A minibinder for a PqqD family chaperone

We start with a 93-residue minibinder that lays its first helix across a small sheet in the target and runs its second strand along the edge of that sheet. The target is a lasso peptide biosynthesis PqqD family chaperone from Micromonosporaceae. The structures and binding effects here, however plausible, are only computed predictions, not measurements.

Here is the target: MTLRLHDDIVLNETEYGAVLLNQRRGTYWQLNPTGTAIIKAMLENDDVEATAKVLAERFDVDFERACQDVRSLVAEMQAAGAFR

And here is the starting binder: RYFIKRIPLEEDLSEEQMLKLIKLVQKYAKDNPIPSEEYKEEEEIARTPPFVFKYTVKDGELTVEFGQVESEKLAEFLKEGIKKAYEIVKKEQ

The predicted pose of the binder on its target:
Amino acid sequence: MTLRLHDDIVLNETEYGAVLLNQRRGTYWQLNPTGTAIIKAMLENDDVEATAKVLAERFDVDFERACQDVRSLVAEMQAAGAFR
Amino acid sequence: RYFIKRIPLEEDLSEEQMLKLIKLVQKYAKDNPIPSEEYKEEEEIARTPPFVFKYTVKDGELTVEFGQVESEKLAEFLKEGIKKAYEIVKKEQ
Repeated sequence: MTLRLHDDIVLNETEYGAVLLNQRRGTYWQLNPTGTAIIKAMLENDDVEATAKVLAERFDVDFERACQDVRSLVAEMQAAGAFR
Repeated sequence: RYFIKRIPLEEDLSEEQMLKLIKLVQKYAKDNPIPSEEYKEEEEIARTPPFVFKYTVKDGELTVEFGQVESEKLAEFLKEGIKKAYEIVKKEQ
């Protein structure tokens, strides 16, 4: 099953990251560029390792730390109700 | 560590105003990066961990919650940026 944003949530990409908006609840999440890359990649391909490889290359980060960052951010967003 | 900034609202912010406010905070944070003392030639990119700020508008108050910020100095800097962004958005109304 592909990772998907909750039906009430819209992602708006910005120059310095992204904003996720829950239109029903009026809550907003601000992401930095690293967090934006994680969420976009995970939405395209629910694949932690593939996403971590992109982070490691794009942001010059150790692969294992990138995996930790991916899992941590997704878990935080999932707990906040961002995904189906 | 977990930080919270609360701002009383004179009137509710629209979705457009909130998006503008958040974009201003993003720009403010980018324009004032924290210097790295651990800079190395092959590691010229400073640490760029993912982070998320959560904005909630309820009962006439804007609340911003953010964590994974290791420095109280950075946290106070970000709180000031949030206040400044709100003042800019408020003046445009």

On the binder's first helix, M18, L19 and I22 gather around target Y28, while Q26 hydrogen-bonds to target T14 and the backbone of A18 and L31. Binder F51, F53 and Y55 pair backbone to backbone with target N32, Q30 and Y28. Just before them, binder residues 48 to 50 meet the target around N32, T34 and D69. Each mutant swaps a few binder residues and is compared with the baseline, the best design so far.

For Q26T+P50K, the predicted binding outlook is negative. Threonine is shorter than glutamine, and although it bonds to target Q30, it gives up the bonds to T14, A18 and L31. The lysine gains a salt bridge with target D69 but loses proline's packing against I38. The new charge pair apparently cannot cover these losses, and we keep the starting design.

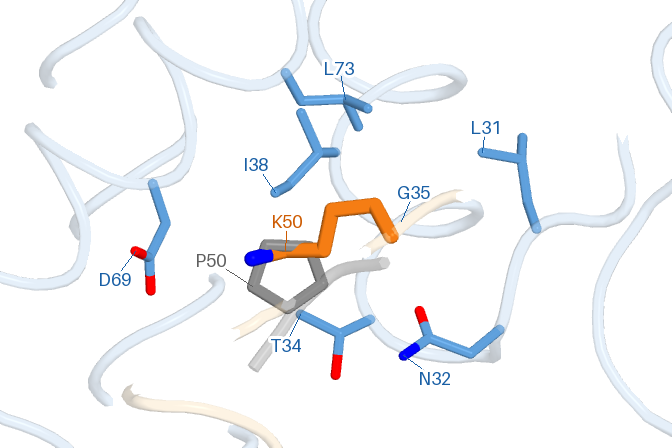
P50K near target T34, G35 and D69, with the old side chain gray, the new one orange and target residues blue. In every panel, a dashed line is a polar contact in that particular model; the text follows the consensus of the predictions, so the two can differ.

With M18L+Q26M, the binder likely ranks below the baseline. Leucine still rests on target Y28. Methionine keeps the packing against target Y16 and Q30 but has no amide to make glutamine's hydrogen bonds. That is a plausible cost, though the first helix also loses contacts with target T14, V19 and L21.

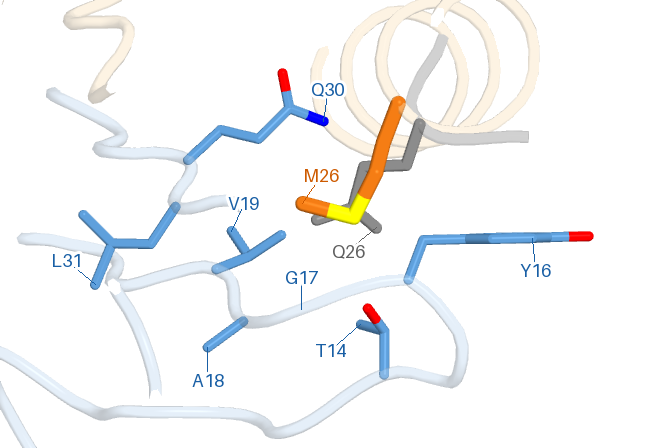
Q26M among target T14, Y16, A18, Q30 and L31.

Modify the binder through A46F+P49Q, and its predicted affinity rises. At the end of the second helix, alanine had no steady contact, whereas F46 packs against target N32 and bonds to it through the backbone. In the adjoining loop, Q49 keeps proline's backbone bond to N32 and adds a hydrogen bond and packing with target R65. Both swaps extend the interface, so either may be helping. This becomes the baseline.

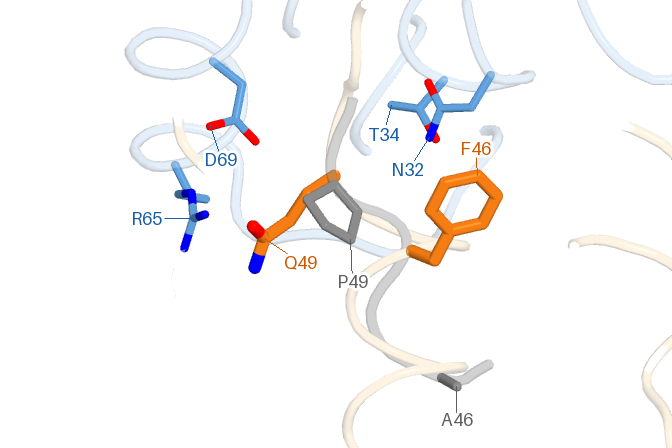
A46F and P49Q beside target N32, T34, R65 and D69.

The Q26F+R47A+F53M mutant is predicted to keep about the strength of the baseline. F26 trades hydrogen bonds for broader packing on target Y16, Q30, L31 and N32, so a ring may be able to compensate for the amide. A47 and M53 preserve their backbone bonds to target T34 and Q30, though M53 stops packing on Q30. With no clear gain, the baseline stays.

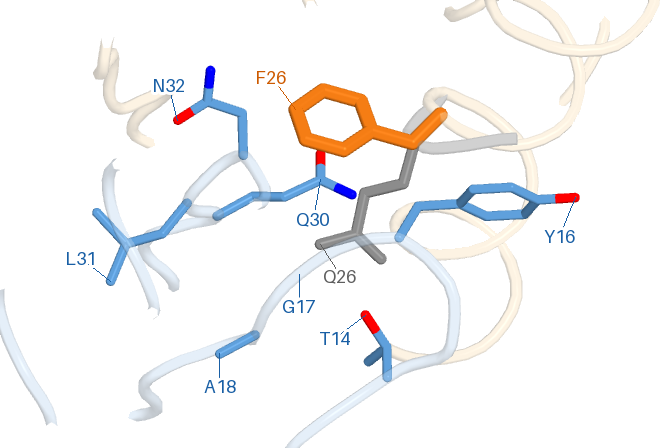
Q26F next to target Y16, Q30, L31 and N32.

As a variant of the baseline, I22V+G67A is expected to be a weaker binder. Valine, one carbon shorter, holds on to target V19 and Q30 but loses Y28. On the third strand, alanine packs against target E76, which glycine only grazed, while binder V52 loses its own contact with E76. Thinner packing or crowding could be responsible, and we drop both swaps.

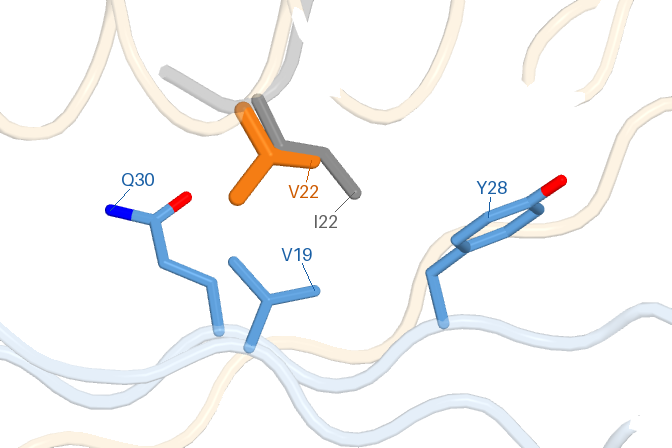
I22V with target V19, Y28 and Q30.

Swap in T48N+Q49R+F53L, and we get a stronger binder in the prediction. N48 trades packing on target V61 for contact with D60, including a hydrogen bond to its backbone. R49 forms a salt bridge with target D69, which may offset lying close to the like charge of R65. L53 keeps phenylalanine's strand pairing and packing with target Q30. The new polar contacts are the likeliest explanation, even though F46 stops packing on target N32. All three swaps go forward.

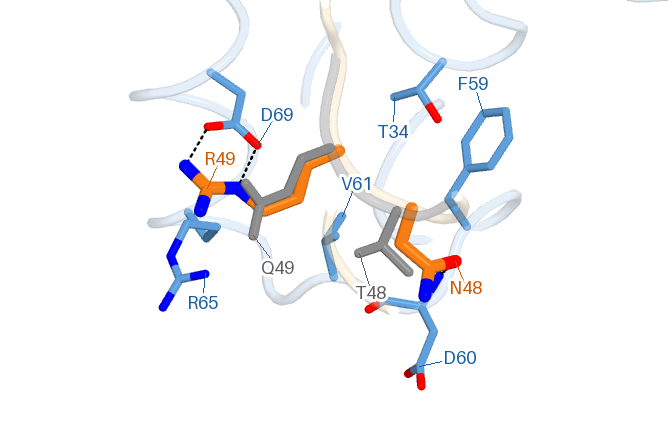
T48N and Q49R near target D60, V61, R65 and D69.

The computed outlook for R47F+F66Y is unfavorable. Position 47 only brushes the target with either side chain, and position 66 has no steady contact before or after. The direct contacts therefore explain little, although neighboring N48 loses its hold on target D60. The baseline is unchanged.

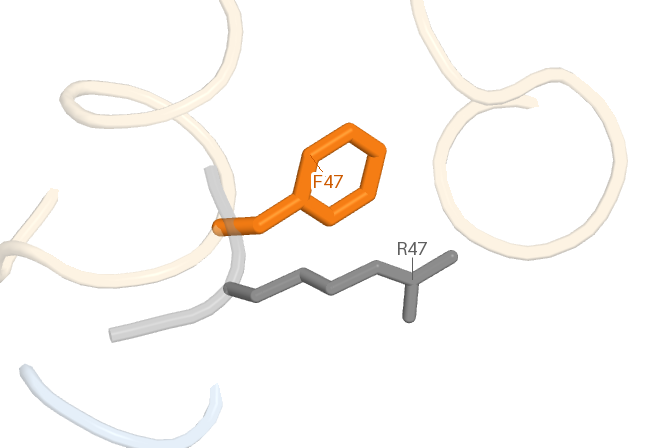
R47F, with no target residue close enough to be drawn.

E15F+G67P likely places the binder below the baseline. At the start of the first helix, phenylalanine keeps glutamate's contact with target L21 and adds Y28, and P67 packs on target E76. But proline lacks a backbone NH and generally fits poorly in a strand, and binder N48 again lets go of target D60. Extra packing alone does not seem to be enough.

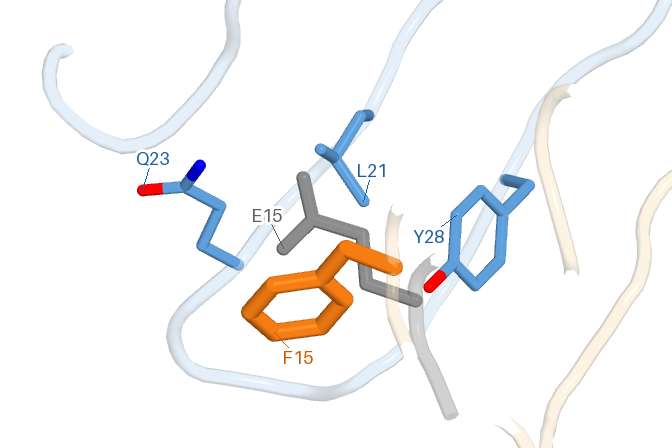
E15F beside target L21, Q23 and Y28.

When we introduce M18L+R49K, modelled affinity falls. L18 still contacts target Y28, but binder E15 and I22 lose target L21 and V19. Lysine retains the salt bridge with target D69 and the nearness to R65's positive charge, yet loses arginine's packing on R65, and N48 loses its bond to D60. Arginine may offer more than charge, although M18L has now appeared in two unsuccessful mutants and could share the blame.

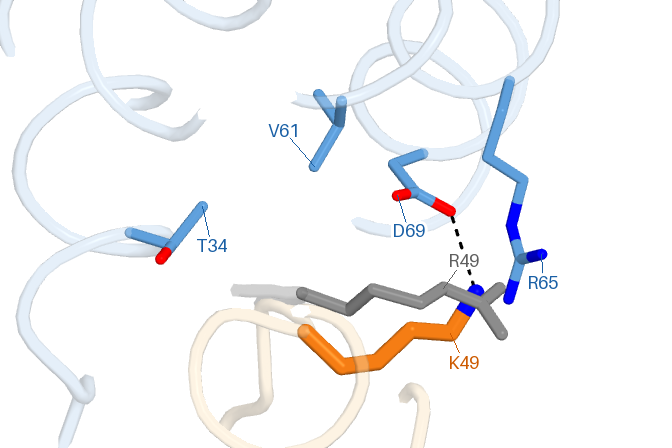
R49K near target T34, V61, R65 and D69.

The interaction made by P50R+G67S is predicted to lose strength against the baseline. Arginine leaves proline's place against target T34 and I38 to make a hydrogen bond with S72 and a salt bridge with E76. Serine also bonds to E76. Meanwhile, binder N48 loses target D60 and V52 loses L73. As with lysine at position 50, a new salt bridge comes at the expense of compact packing, which may matter more.

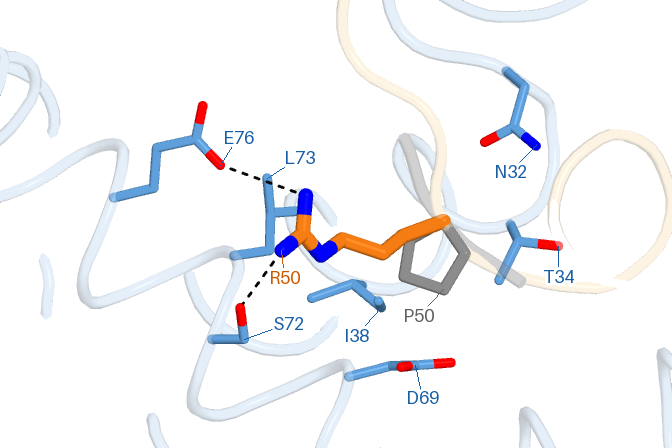
P50R among target T34, I38, D69, S72, L73 and E76.

S14E+E15D+I22V is computed to be about as effective a binder as the baseline. Position 14 goes from grazing target Y28 to no steady contact, and D15 exchanges packing on target L21 for a backbone bond to Y28. This time V22 keeps all of isoleucine's partners, target V19, Y28 and Q30, so valine can be accommodated in some settings. We do not adopt these swaps.

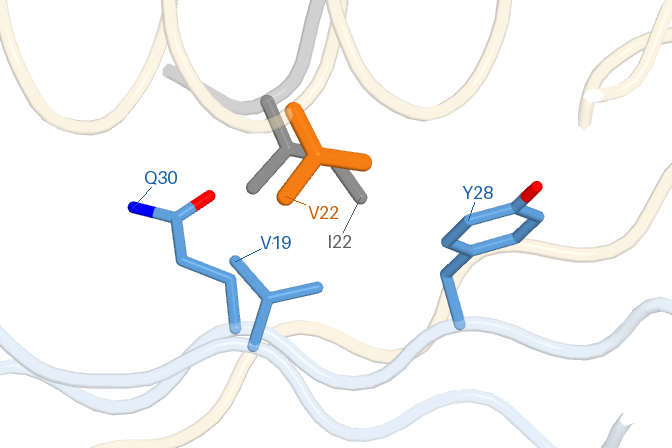
I22V against target V19, Y28 and Q30.

Put in V52F+Q68G, and the design is expected to bind much like the baseline. Phenylalanine keeps valine's contacts with target W29, L31 and L73 and extends to E76 and M77, so this largely hydrophobic patch has room for a ring. G68 bonds to target E76 through its backbone, in place of glutamine's side-chain bond. Losses on the first helix, at target T14, A18 and V19, may cancel any benefit, and the baseline stands.

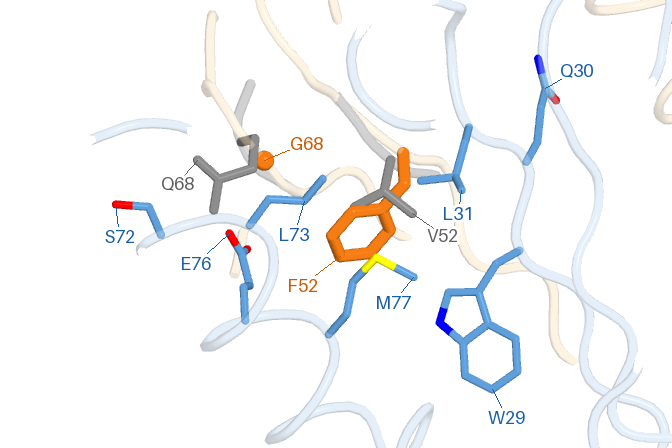
V52F and Q68G near target W29, L31, L73, E76 and M77.

For I22L+Q26H+Y55L, the predicted outlook is strongly negative. L22 keeps isoleucine's packing partners, and H26 still bonds to target T14 and L31, exchanging the bond to A18 for one to Q30. L55 retains the strand pairing with target Y28 but loses tyrosine's packing and hydrogen bond with Q30. That is the clearest loss, though we cannot pin so large a drop on one of three swaps.

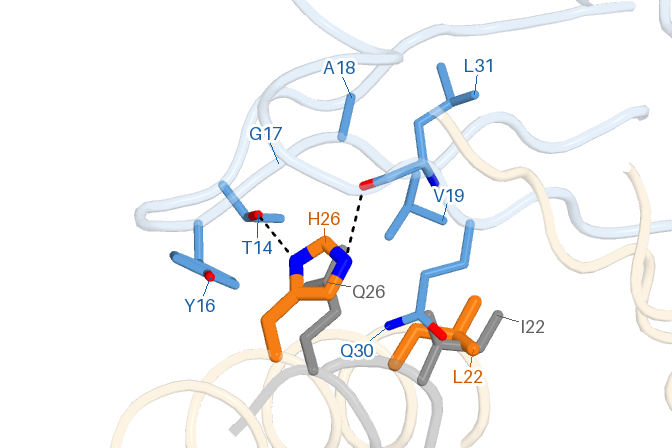
I22L and Q26H with target T14, Y16, V19, Q30 and L31.

With V25S+R49N+F51I, the binder is expected to rank below the baseline. Serine hardly reaches target Q30, where valine packed, while I51 keeps phenylalanine's contacts with target N32. The short, neutral N49 retains its backbone bond to N32 but loses both the packing on target R65 and the salt bridge with D69. This fits the idea that position 49 benefits from length and positive charge.

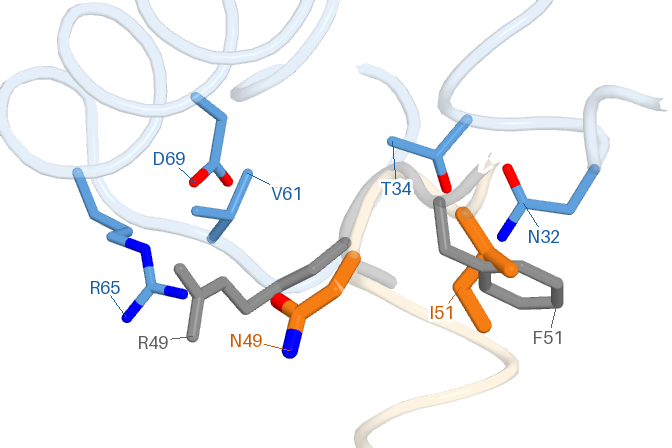
R49N and F51I near target N32, R65 and D69.

Through V25T+R47L, the binder's predicted affinity rises. Threonine only skims target Q30, where valine packed. L47 makes a backbone hydrogen bond to target T34, which arginine merely brushed in the baseline, and binder R49 adds packing on target D69. Leucine may settle the end of the second helix, but these small changes do not fully explain the gain. This is our new baseline.

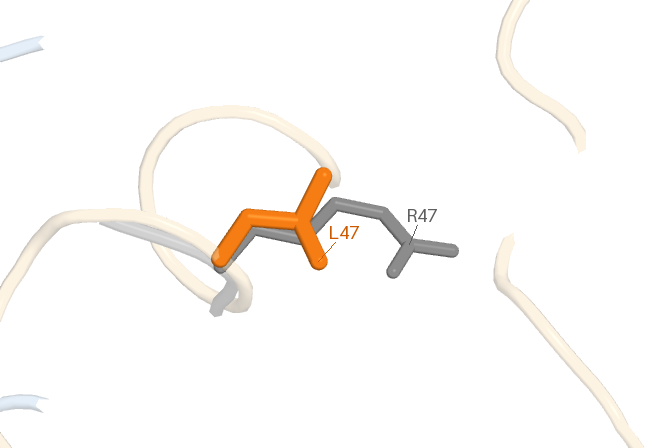
The R47L swap, with no target residue near enough to show.

The F51G+G67S mutant loses a great deal of predicted strength against the baseline. G51 gives up both the packing and the backbone bonds with target N32, and S67, like glycine, hardly contacts target E76. Binder L47 and N48 also lose target T34 and D60. A flexible glycine at the entrance to the strand may loosen this whole segment.

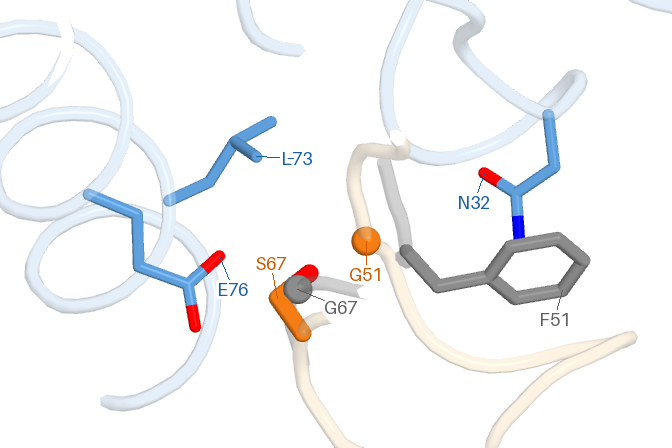
F51G and G67S with target N32, L73 and E76.

As a variant of the same baseline, E15A+F51G+G67S is modelled as a far weaker binder. Alanine loses glutamate's packing on target L21, and S67 bonds to target E76. Here G51 keeps its backbone bonds to target N32, so broken pairing cannot be the whole explanation. What the two mutants share is the missing side-chain packing at 51, the serine at 67, and the lost bonds from binder L47 and N48. Neither goes forward.

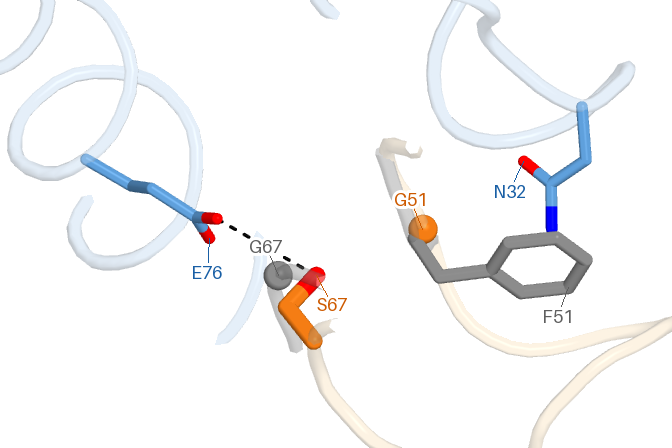
F51G and G67S beside target N32 and E76.

Swap in K27L+F51Y+Q68Y, and the binder ends up weaker by prediction. L27 still rests on target Y16, and Y51 keeps the contacts with target N32. Y68 stays against target S72 but moves its hydrogen bond from E76 to D69, the salt-bridge partner of binder R49. Binder F46, L47 and N48 lose their bonds to target N32, T34 and D60, which may be the real cost. The baseline holds.

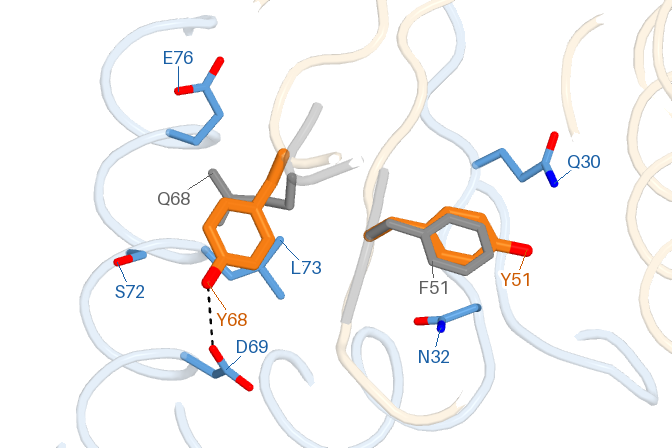
F51Y and Q68Y near target N32, D69, S72 and E76.

The best design overall is therefore the one reached with V25T+R47L. It differs from the start by V25T+A46F+R47L+T48N+P49R+F53L, and it is predicted to bind far better, with a confidently modelled interface.

Its sequence is: RYFIKRIPLEEDLSEEQMLKLIKLTQKYAKDNPIPSEEYKEEEEIFLNRPFVLKYTVKDGELTVEFGQVESEKLAEFLKEGIKKAYEIVKKEQ

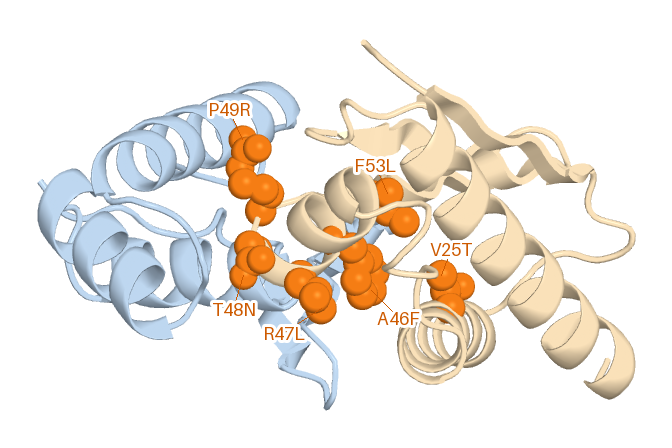
The whole final complex, with the target pale blue, the binder pale orange and side chains that differ from the start as orange spheres.

So what does this target want? The predictions favor a binder strand paired with target Y28, Q30 and N32, with a substantial side chain at binder 51, leucine or phenylalanine at 53, and tyrosine at 55 to engage target Q30. Binder 52 suits a hydrophobic residue, valine or phenylalanine, against target W29, L31 and L73. On the first helix, they favor hydrophobic residues at 18, 19 and 22 around target V19 and Y28, and glutamine at 26, although phenylalanine there was tolerated alongside other swaps.

Every predicted improvement includes a swap within binder 46 to 49. The favored arrangement has F46 and L47 offering backbone bonds to target N32 and T34, N48 reaching target D60, R49 pairing with target D69, and a compact P50 against target T34 and I38. Since the swaps always came in groups, the cautions are inferences too. The predictions argue against glycine at 51, long positive side chains at 50, anything larger than glycine at 67, and new contacts that come at the price of N48's bond to target D60.